# Reshaping a minibinder against a Paenibacillus DUF218 protein

The surface covered by the binder, on a DUF218 domain-containing protein from Paenibacillus, included a lysine-rich helix with exposed hydrophobic side chains and several neighboring loops. The binder was a 94-residue miniprotein. Every structure and outcome here was computed, and none was confirmed by experiment.

Target sequence: MSAAKETKLISTIEPDKLTPEQIEIVLGIHWEEDEEATADCVFVFCNDLQEFLQERVDKAINLYKAGKAPYILFSGGNAWGKHDFIEAVRAKERAMELGVPESAILIETESYHTKENVIASLFVLERKLGLHKLKRILVVSHEGHLRRCLLTLRTYMPNWIEYAISPVKLKMIDRDHWWDNIEVKKLAIKQVKDLVTYIRQGQLVDEQIEI

Starting binder: MVSVEVLFERTVGNVDVEVIRDEGKLYISVYDHYAQEQLMVPAKKDTSLEKVIEYAREFVEAVSKDRRGIVAAMEDAKRKAGSFEKVFEVLSLR

Folding the sequences together gives this model.
């Protein structure tokens, strides 16, 4: 008989003592689309893996074309020189190729990680939209990354902004056996450890979750 | 419970370097906290734990001297080398 879930602050979690289901809860895996949400801007957290980047970009294009928001912001640089392109620029190029007008596209090109995505995007959003006019952001990233994204946004963006999500599903992960893959297992545990650590350090706001 | 057996670890700046064992196989795991990226390189078959830890220590020393995108460099080295011993040749860490 599995134990009943508890309400816990993320900062109190012991990452090495979680079940696979508990790790999925902490990371926000299996989160569902906010299907009726509209927003002032779609915020895309770009990625250095080209397939993931394309999936996130295509999700954002679909949201824009469905009238969910008048702007798309692509945030992401060149991953410390890991590749020869700037993620947000490549994302913009694809969006324009697929019919999104350049005037609807914002880019942030200097960030290398989630915290910088948010902080560096403040200037872009202020200059184009005015932060005081920004009431809701529709957040695009892969499931398993969205908890980090939301906590970071809640920590560094103005506190009046509300968030809705549009998760990209992780199609290549064996949901019934992912913990048998050492790379996936190690990374998942590390992501939980990082969340707990960043919250304890005051880098991210804490959150109560049912786990 | 989900856990990983860690046999050696060191942190240098924003980089964690670990030696882990899974199902009898040894790996060096490198995580860059700033880039939030992981690289995992399996040890060559029959390499002793002692030798793998020696390689990990050499990598730690090299990382302390070079602040470039070390995870990206390790991915390239893994692709080119195909084995742990050759990673250092590609990265010129010796």
């Amino acid at each position: 008989m599995s134990a009943a879930k508890e309400t816990k602050l993320i900062s109190t979690i012991e990452p090495d003592k979680l079940t696979p289901e508990q790790i999925e809860i902490v990371l926000g895996i299996h989160w569902e689309e906010d299907e009726e949400a509209t927003a002032d801007c779609v915020f895309v957290f770009c990625n250095d893996l080209q397939e993931f980047l394309q999936e996130r970009v295509d999700k954002a294009i679909n949201l824009y074309k469905a009238g969910k928001a008048p702007y798309i912001l692509f945030s992401g640089g060149n991953a410390w020189g890991k590749h020869d392109f700037i993620e947000a620029v490549r994302a913009k190029e694809r969006a324009m190729e697929l019919g999104v007008p350049e005037s609807a596209i914002l880019i942030e090109t200097e960030s290398y990680h989630t915290k910088e995505n948010v902080i560096a995007s403040l200037f872009v959003l202020e200059r184009k939209l005015g932060l005081h006019k920004l009431k809701r952001i529709l957040v695009v990233s892969h499931e398993g990354h969205l908890r980090r994204c939301l906590l970071t946004l809640r920590t560094y963006m103005p506190n009046w902004i509300e968030y809705a999500i549009s998760p990209v599903k992780l199609k290549m992960i064996d949901r019934d056996h992912w913990w048998d893959n050492i790379e996936v297992k190690k990374l998942a545990i590390k992501q939980v450890k990082d969340l707990v650590t960043y919250i304890r350090q005051g880098q991210l706001v804490d959150e109560q979750i049912e786990i | 419970m989900v856990s990983v057996e860690v046999l050696f670890e060191r942190t240098v700046g924003n980089v964690d370097v670990e030696v882990i064992r899974d199902e009898g196989k040894l790996y060096i795991s490198v995580y860059d906290h700033y880039a939030q990226e992981q690289l995992m390189v399996p040890a060559k078959k029959d390499t002793s734990l002692e030798k793998v830890i020696e390689y990990a220590r050499e990598f730690v020393e090299a990382v302390s001297k070079d602040r470039r995108g070390i995870v990206a460099a390790m991915e390239d080295a893994k692709r080119k080398a195909g084995s742990f011993e050759k990673v250092f040749e590609v990265l010129s860490l010796r």

Each set of swaps was made on the working design, the best so far, and compared with it. Residues belong to the binder unless marked as the target's.

## The binder's sheet and the loop at position 34

Ser3Tyr + Tyr34Lys + Gln38His left the binder a weaker one in the prediction. Ser3 had hydrogen-bonded through its backbone to target Lys185, and Gln38 to the backbone of target Glu183 and Leu187. The loop residue Tyr34 had rested on target Trp80 and His113 and hydrogen-bonded to target Glu116. The variant could not be placed reliably, so its contacts offered no explanation.

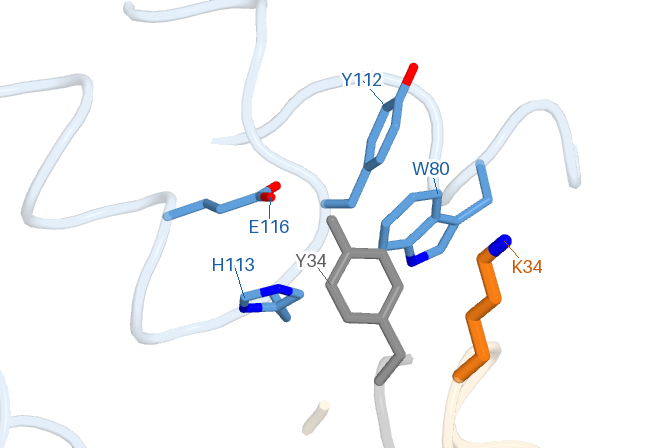
Tyr34Lys beside target Trp80, Tyr112, His113 and Glu116, with the old side chain gray, the new one orange and the target's residues blue. Throughout, dashed lines are the polar contacts of just the one model drawn; the text goes by what most predictions agree on, which may be fewer bonds.

The starting binder was next altered by Tyr31Lys + Tyr34Val + Ala72Glu, and its predicted grip loosened sharply. Tyr31, on strand 3, had lain against target Lys190 and hydrogen-bonded to target Gln191 and Asp194, while Ala72 had touched target Lys82. No dependable pose emerged, but trading a ring for a positive charge beside a lysine may have been costly.

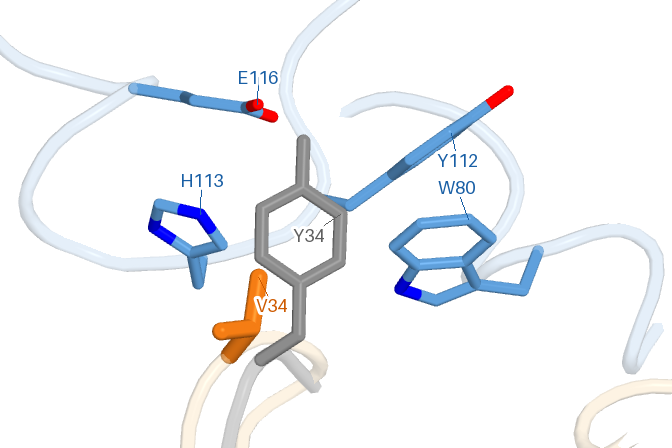
Tyr34Val, laid onto the earlier pose, with target Trp80, Tyr112, His113 and Glu116.

The model suggested that Ile20Tyr + Asp22Ala left affinity far lower than before. Both strand 2 residues had packed against target Ile182, and Asp22 had formed a salt bridge with target Lys185. Alanine cannot pair with a charge, and tyrosine may have crowded the patch, though the new arrangement was uncertain.

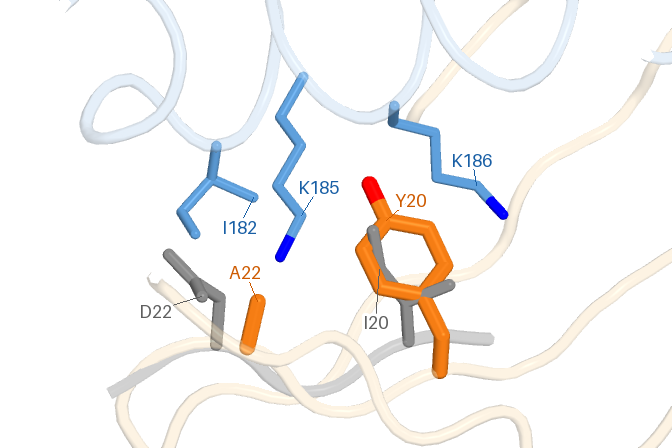
Asp22Ala + Ile20Tyr near target Ile182, Lys185 and Lys186.

Val4Asp + Tyr31Phe made for a weaker predicted binder. Val4 had nestled among target Ile182, Lys185 and Lys186, where a carboxylate might be awkward to bury despite the lysines. Phenylalanine kept the ring at 31 but lacked the hydrogen-bonding hydroxyl. Without a trustworthy pose, both explanations remained conjecture.

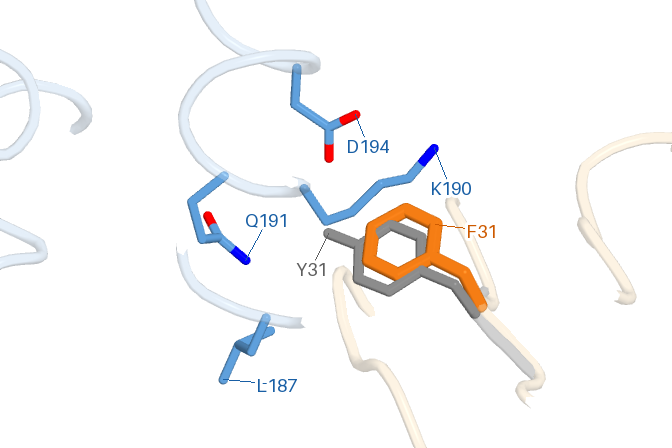
Tyr31Phe, laid onto the earlier pose, with target Leu187, Lys190, Gln191 and Asp194.

## The rim around target Trp80 and Lys82

With Glu37Gly + Ala72Leu, the modelled grip tightened greatly, and this became the working design. Glu37, on strand 4, had paired with target Lys82 but also sat close to the negatively charged target Asp48. Neither Gly37 nor Leu72, in helix 2, kept a steady target contact. Elsewhere, Tyr31 gained packing against target Asp194, while Tyr34 left target Trp80. Relief of repulsion plausibly outweighed the lost salt bridge, although neither swap was tested alone.

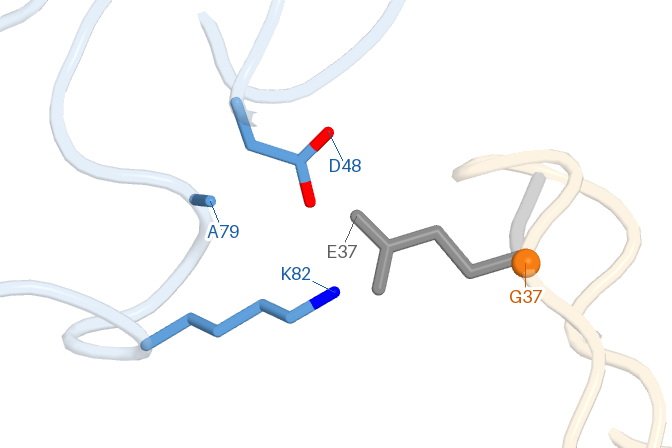
Glu37Gly near target Asp48, Ala79 and Lys82.

According to the model, Asp32Glu + Tyr34Leu lowered affinity. Position 32 made no lasting target contact with either acid. At 34, leucine leaned on target Trp80, whereas tyrosine had leaned on target His113, perhaps a poor exchange.

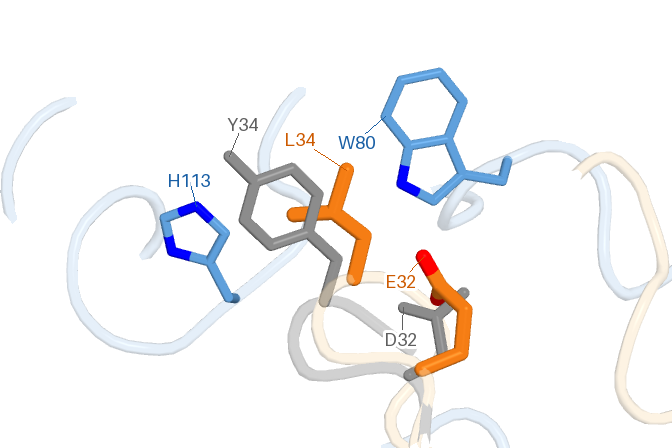
Tyr34Leu + Asp32Glu with target Trp80 and His113, the old binder laid onto the new pose.

Glu23Lys + Tyr34Asp + Val90Pro yielded a stronger predicted binder, and all three were carried forward. Asp34 preserved the contact with target His113, so that contact did not require a ring. Two loop positions previously without steady contacts became engaged: Lys23 hydrogen-bonded to the backbone of target Asp180, and Pro90 met target Trp80, as did the unchanged Ile70. Any of these could have contributed.

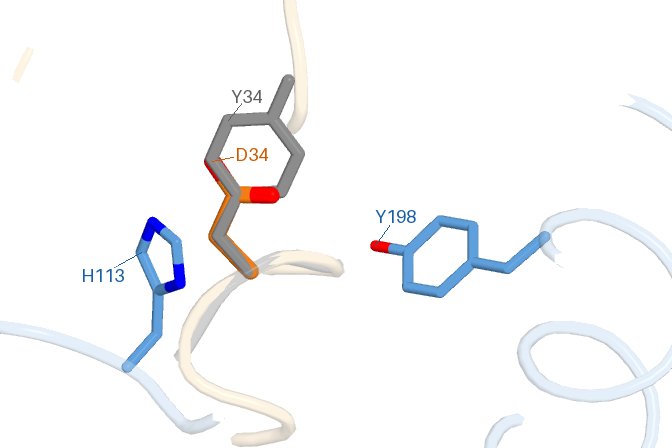
Tyr34Asp with target His113 and Tyr198.

## The chain ends and the face along the target's helix

The binder was then altered by Met1Lys + Tyr31Arg, which severely loosened its computed grip. Met1 had rested on target Lys17. Tyr31 had covered target Leu187, Lys190 and Asp194, hydrogen-bonding to the last. Both swaps brought positive charge to sites beside target lysines, suggesting repulsion, but no reliable pose was available to check this.

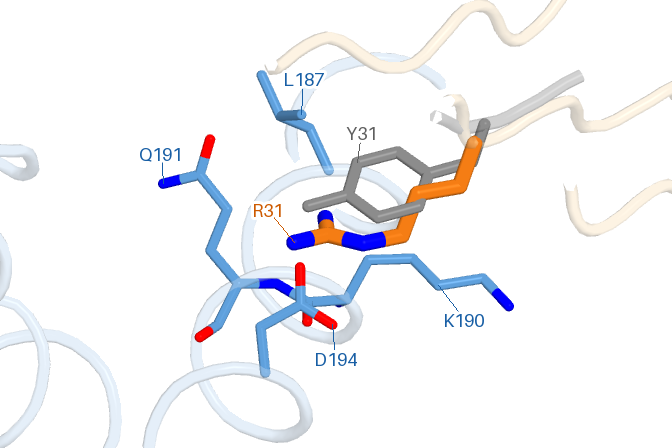
Tyr31Arg, laid onto the earlier pose, with target Leu187, Lys190, Gln191 and Asp194.

The model put affinity far lower after Met1Gln + Glu9Ser + Asp22Tyr. Glu9, on strand 1, had made no steady target contact, whereas Met1 had touched target Lys17 and Asp22 had engaged target Ile182 and Lys185. The variant's placement was uncertain, but tyrosine, like alanine earlier, removed the charge needed for that salt bridge.

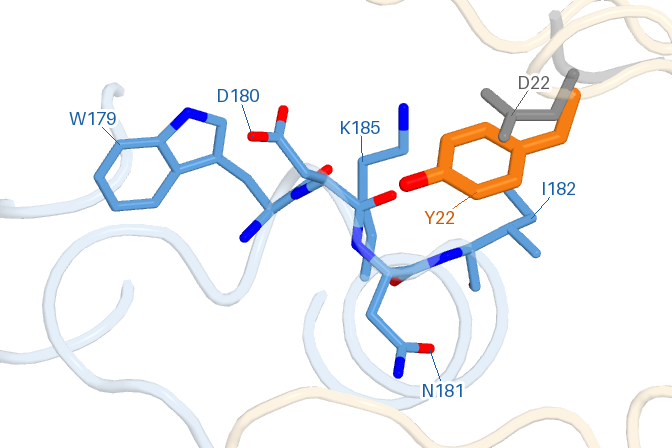
Asp22Tyr, laid onto the earlier pose, with target Trp179, Asp180, Asn181, Ile182 and Lys185.

Met40Tyr + Arg94Val left a much weaker binder in the prediction, with no convincing pose. Met40, on strand 4, had packed against target Ile182 and Glu183. The C-terminal Arg94 had formed salt bridges with target Asp48 and Glu87 and hydrogen bonds with target Cys46, Asn47 and Arg56. Valine has neither arginine's reach nor its charge, a likely liability, though a rigid ring at 40 may also have hurt.

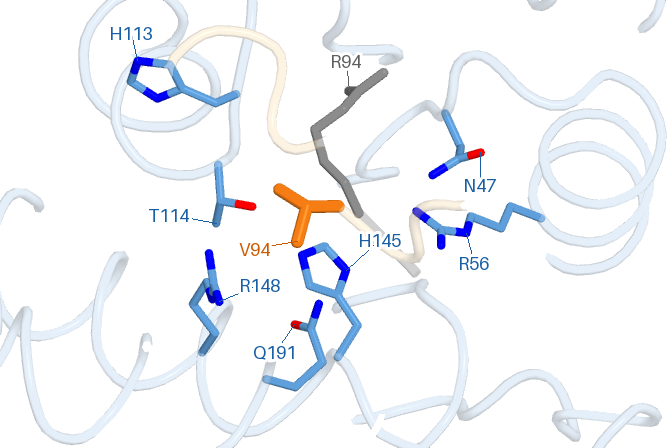
Arg94Val with target Asn47, Arg56, His113, Thr114, His145, Arg148 and Gln191.

Asn14His + Gln38Val tightened the predicted grip and gave the next working design. The loop position 14 had no steady target contact before or after. Val38 gave up glutamine's hydrogen bonds and its contact with target Lys186, but stayed on target Leu187. Arg68 also came to rest on target Trp80, which Ile70 left, and Val71 on target Lys82. Valine favors strands and suits a leucine neighbor, which might explain why this design fared better than the one carrying histidine at 38, although the accompanying swaps differed.

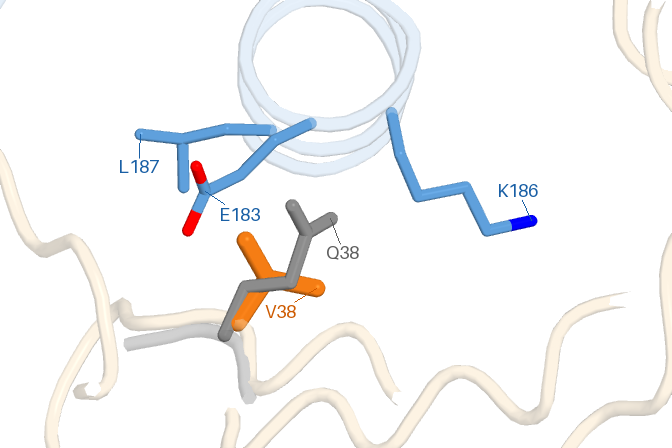
Gln38Val with target Glu183, Lys186 and Leu187.

The model suggested that Asp22Ser + Tyr27Arg left affinity far below that of the working design. Both residues had packed on target Ile182. Their replacements turned to target Glu183, serine with a hydrogen bond and arginine with a salt bridge, and the pairing with target Lys185 vanished. The binder shifted, and Val2 lost its backbone hydrogen bond to target Leu18. The new polar contacts apparently could not make up for these losses.

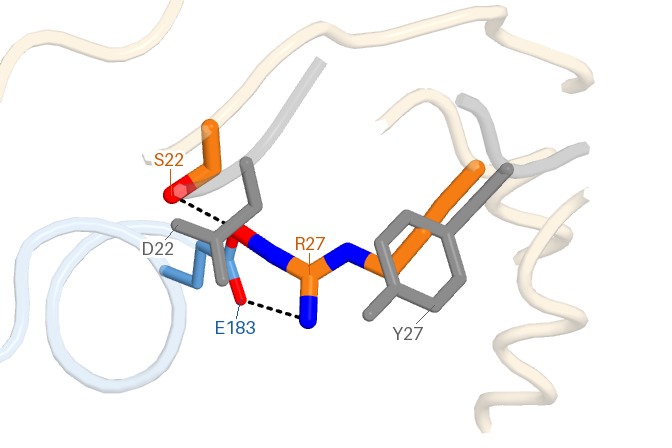
Asp22Ser + Tyr27Arg with target Glu183, the old binder laid onto the new pose.

Met1Phe + Pro90Asn + Ser92Ile produced a weaker predicted binder. Phe1 added target Leu18 to the existing contact with target Lys17, and Asn90 met target Glu183, whereas proline had grazed target Lys82. However, Ile92 only brushed target Phe52, losing the backbone hydrogen bond from Ser92 to target Asn47. Leu91 and Leu93 also lost packing, so a disturbed tail may have outweighed the gains.

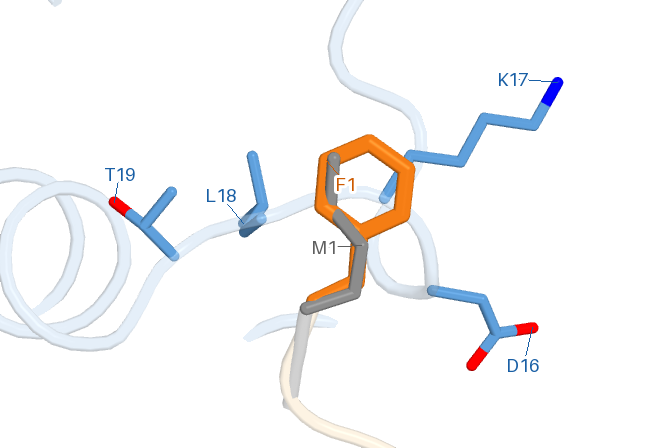
Met1Phe with target Asp16, Lys17, Leu18 and Thr19.

## The turn between strands 3 and 4

Altering the binder by Ser29His + Ala35Ile + Gln36Asp greatly loosened its modelled grip. His29 pressed more fully on target Lys186 than serine had, and Ile35 reached target Ala79 as well as Trp80. Gln36 had hydrogen-bonded to target Thr114 and Arg148. Aspartate formed a salt bridge with that arginine but lay close to target Asp194, so a neutral amide probably suited these mixed charges better.

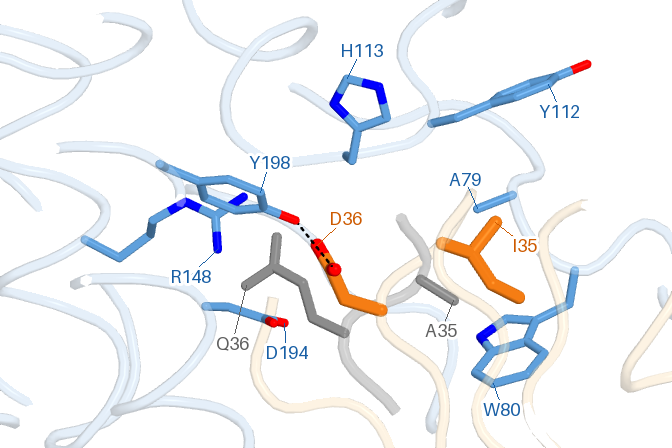
Gln36Asp + Ala35Ile with target Ala79, Trp80, Tyr112, His113, Arg148, Asp194 and Tyr198.

Computed affinity was far lower after Lys23Leu + Ala35Leu + Pro90Arg. Lys23 and Pro90 had by then only skimmed the target, and their replacements made no steady contact. Leu35 lay against target Ala79 and Lys82, whereas alanine had lain against target Trp80. As with Ile35, the nearby His33 lost its packing on target Asp194, hinting that bulk at 35 displaced the turn.

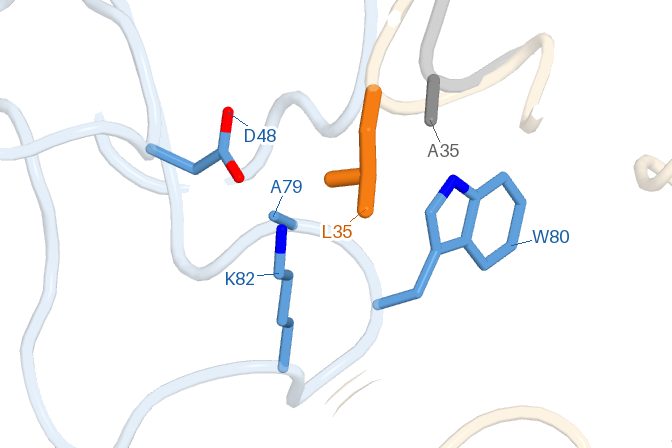
Ala35Leu with target Asp48, Ala79, Trp80 and Lys82.

His33Asn + Asp34Leu + Arg68Ile left the binder much weaker in the prediction. His33 had packed against and hydrogen-bonded to target Asp194, whereas Asn33 bonded to target Lys190. Leu34 kept target His113 but lost Trp80, which Ile68 contacted more faintly than arginine had. Glu18 also lost its salt bridge to target Lys190, and Tyr31 its packing on target Asp194, suggesting that the disruption spread into the sheet.

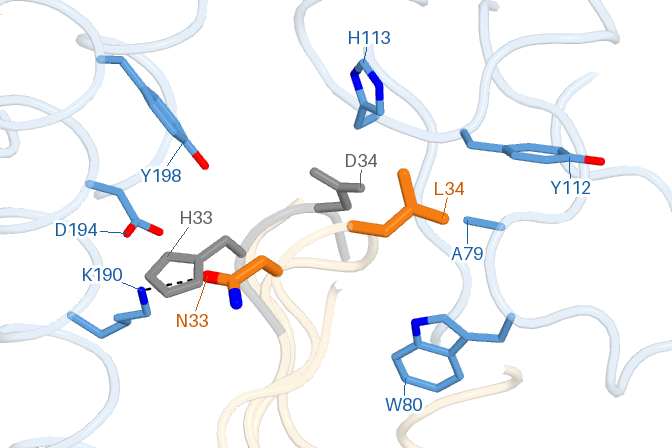
His33Asn + Asp34Leu with target Ala79, Trp80, Tyr112, His113, Lys190, Asp194 and Tyr198.

## The whole interface

The best design overall carried Asn14His + Glu23Lys + Tyr34Asp + Glu37Gly + Gln38Val + Ala72Leu + Val90Pro. It was predicted to bind far better than the starting binder, with a confidently modelled interface.

Final binder: MVSVEVLFERTVGHVDVEVIRDKGKLYISVYDHDAQGVLMVPAKKDTSLEKVIEYAREFVEAVSKDRRGIVLAMEDAKRKAGSFEKVFEPLSLR

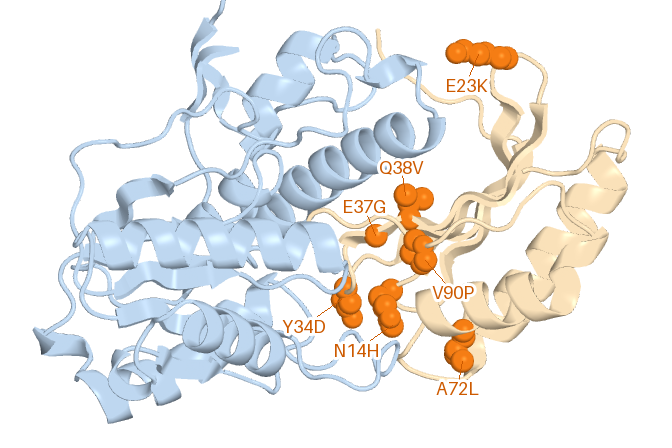
The final complex, with the target pale blue, the binder pale orange and the side chains that differ from the start as orange spheres.

Because swaps always came in groups, preferences at single positions remained inferences. Along the target's helix, the predictions favored covering target Ile182 with Val4, Ile20, Tyr27 and Met40, and target Leu187 with Tyr31 and a compact Val38. The acids Asp16, Glu18 and Asp22 paired with the helix's lysines, while Tyr31 and His33 hydrogen-bonded to target Asp194. Every design that replaced Asp22 or Tyr31 fared worse.

At the chain ends, the favored design held target Leu18 through the backbone of Val2, and kept Ser92, a hydrophobic Leu93 and a long, positive Arg94 reaching target Asp48 and Glu87. Around the turn, the predictions favored aspartate at 34, a small residue at 35, a neutral hydrogen-bonding side chain at 36 and glycine at 37. They disfavored acids at 36 and 37 near target Asp194 and Asp48, positive charge at 31, bulk at 35, and new polar contacts gained at the expense of packing on target Ile182.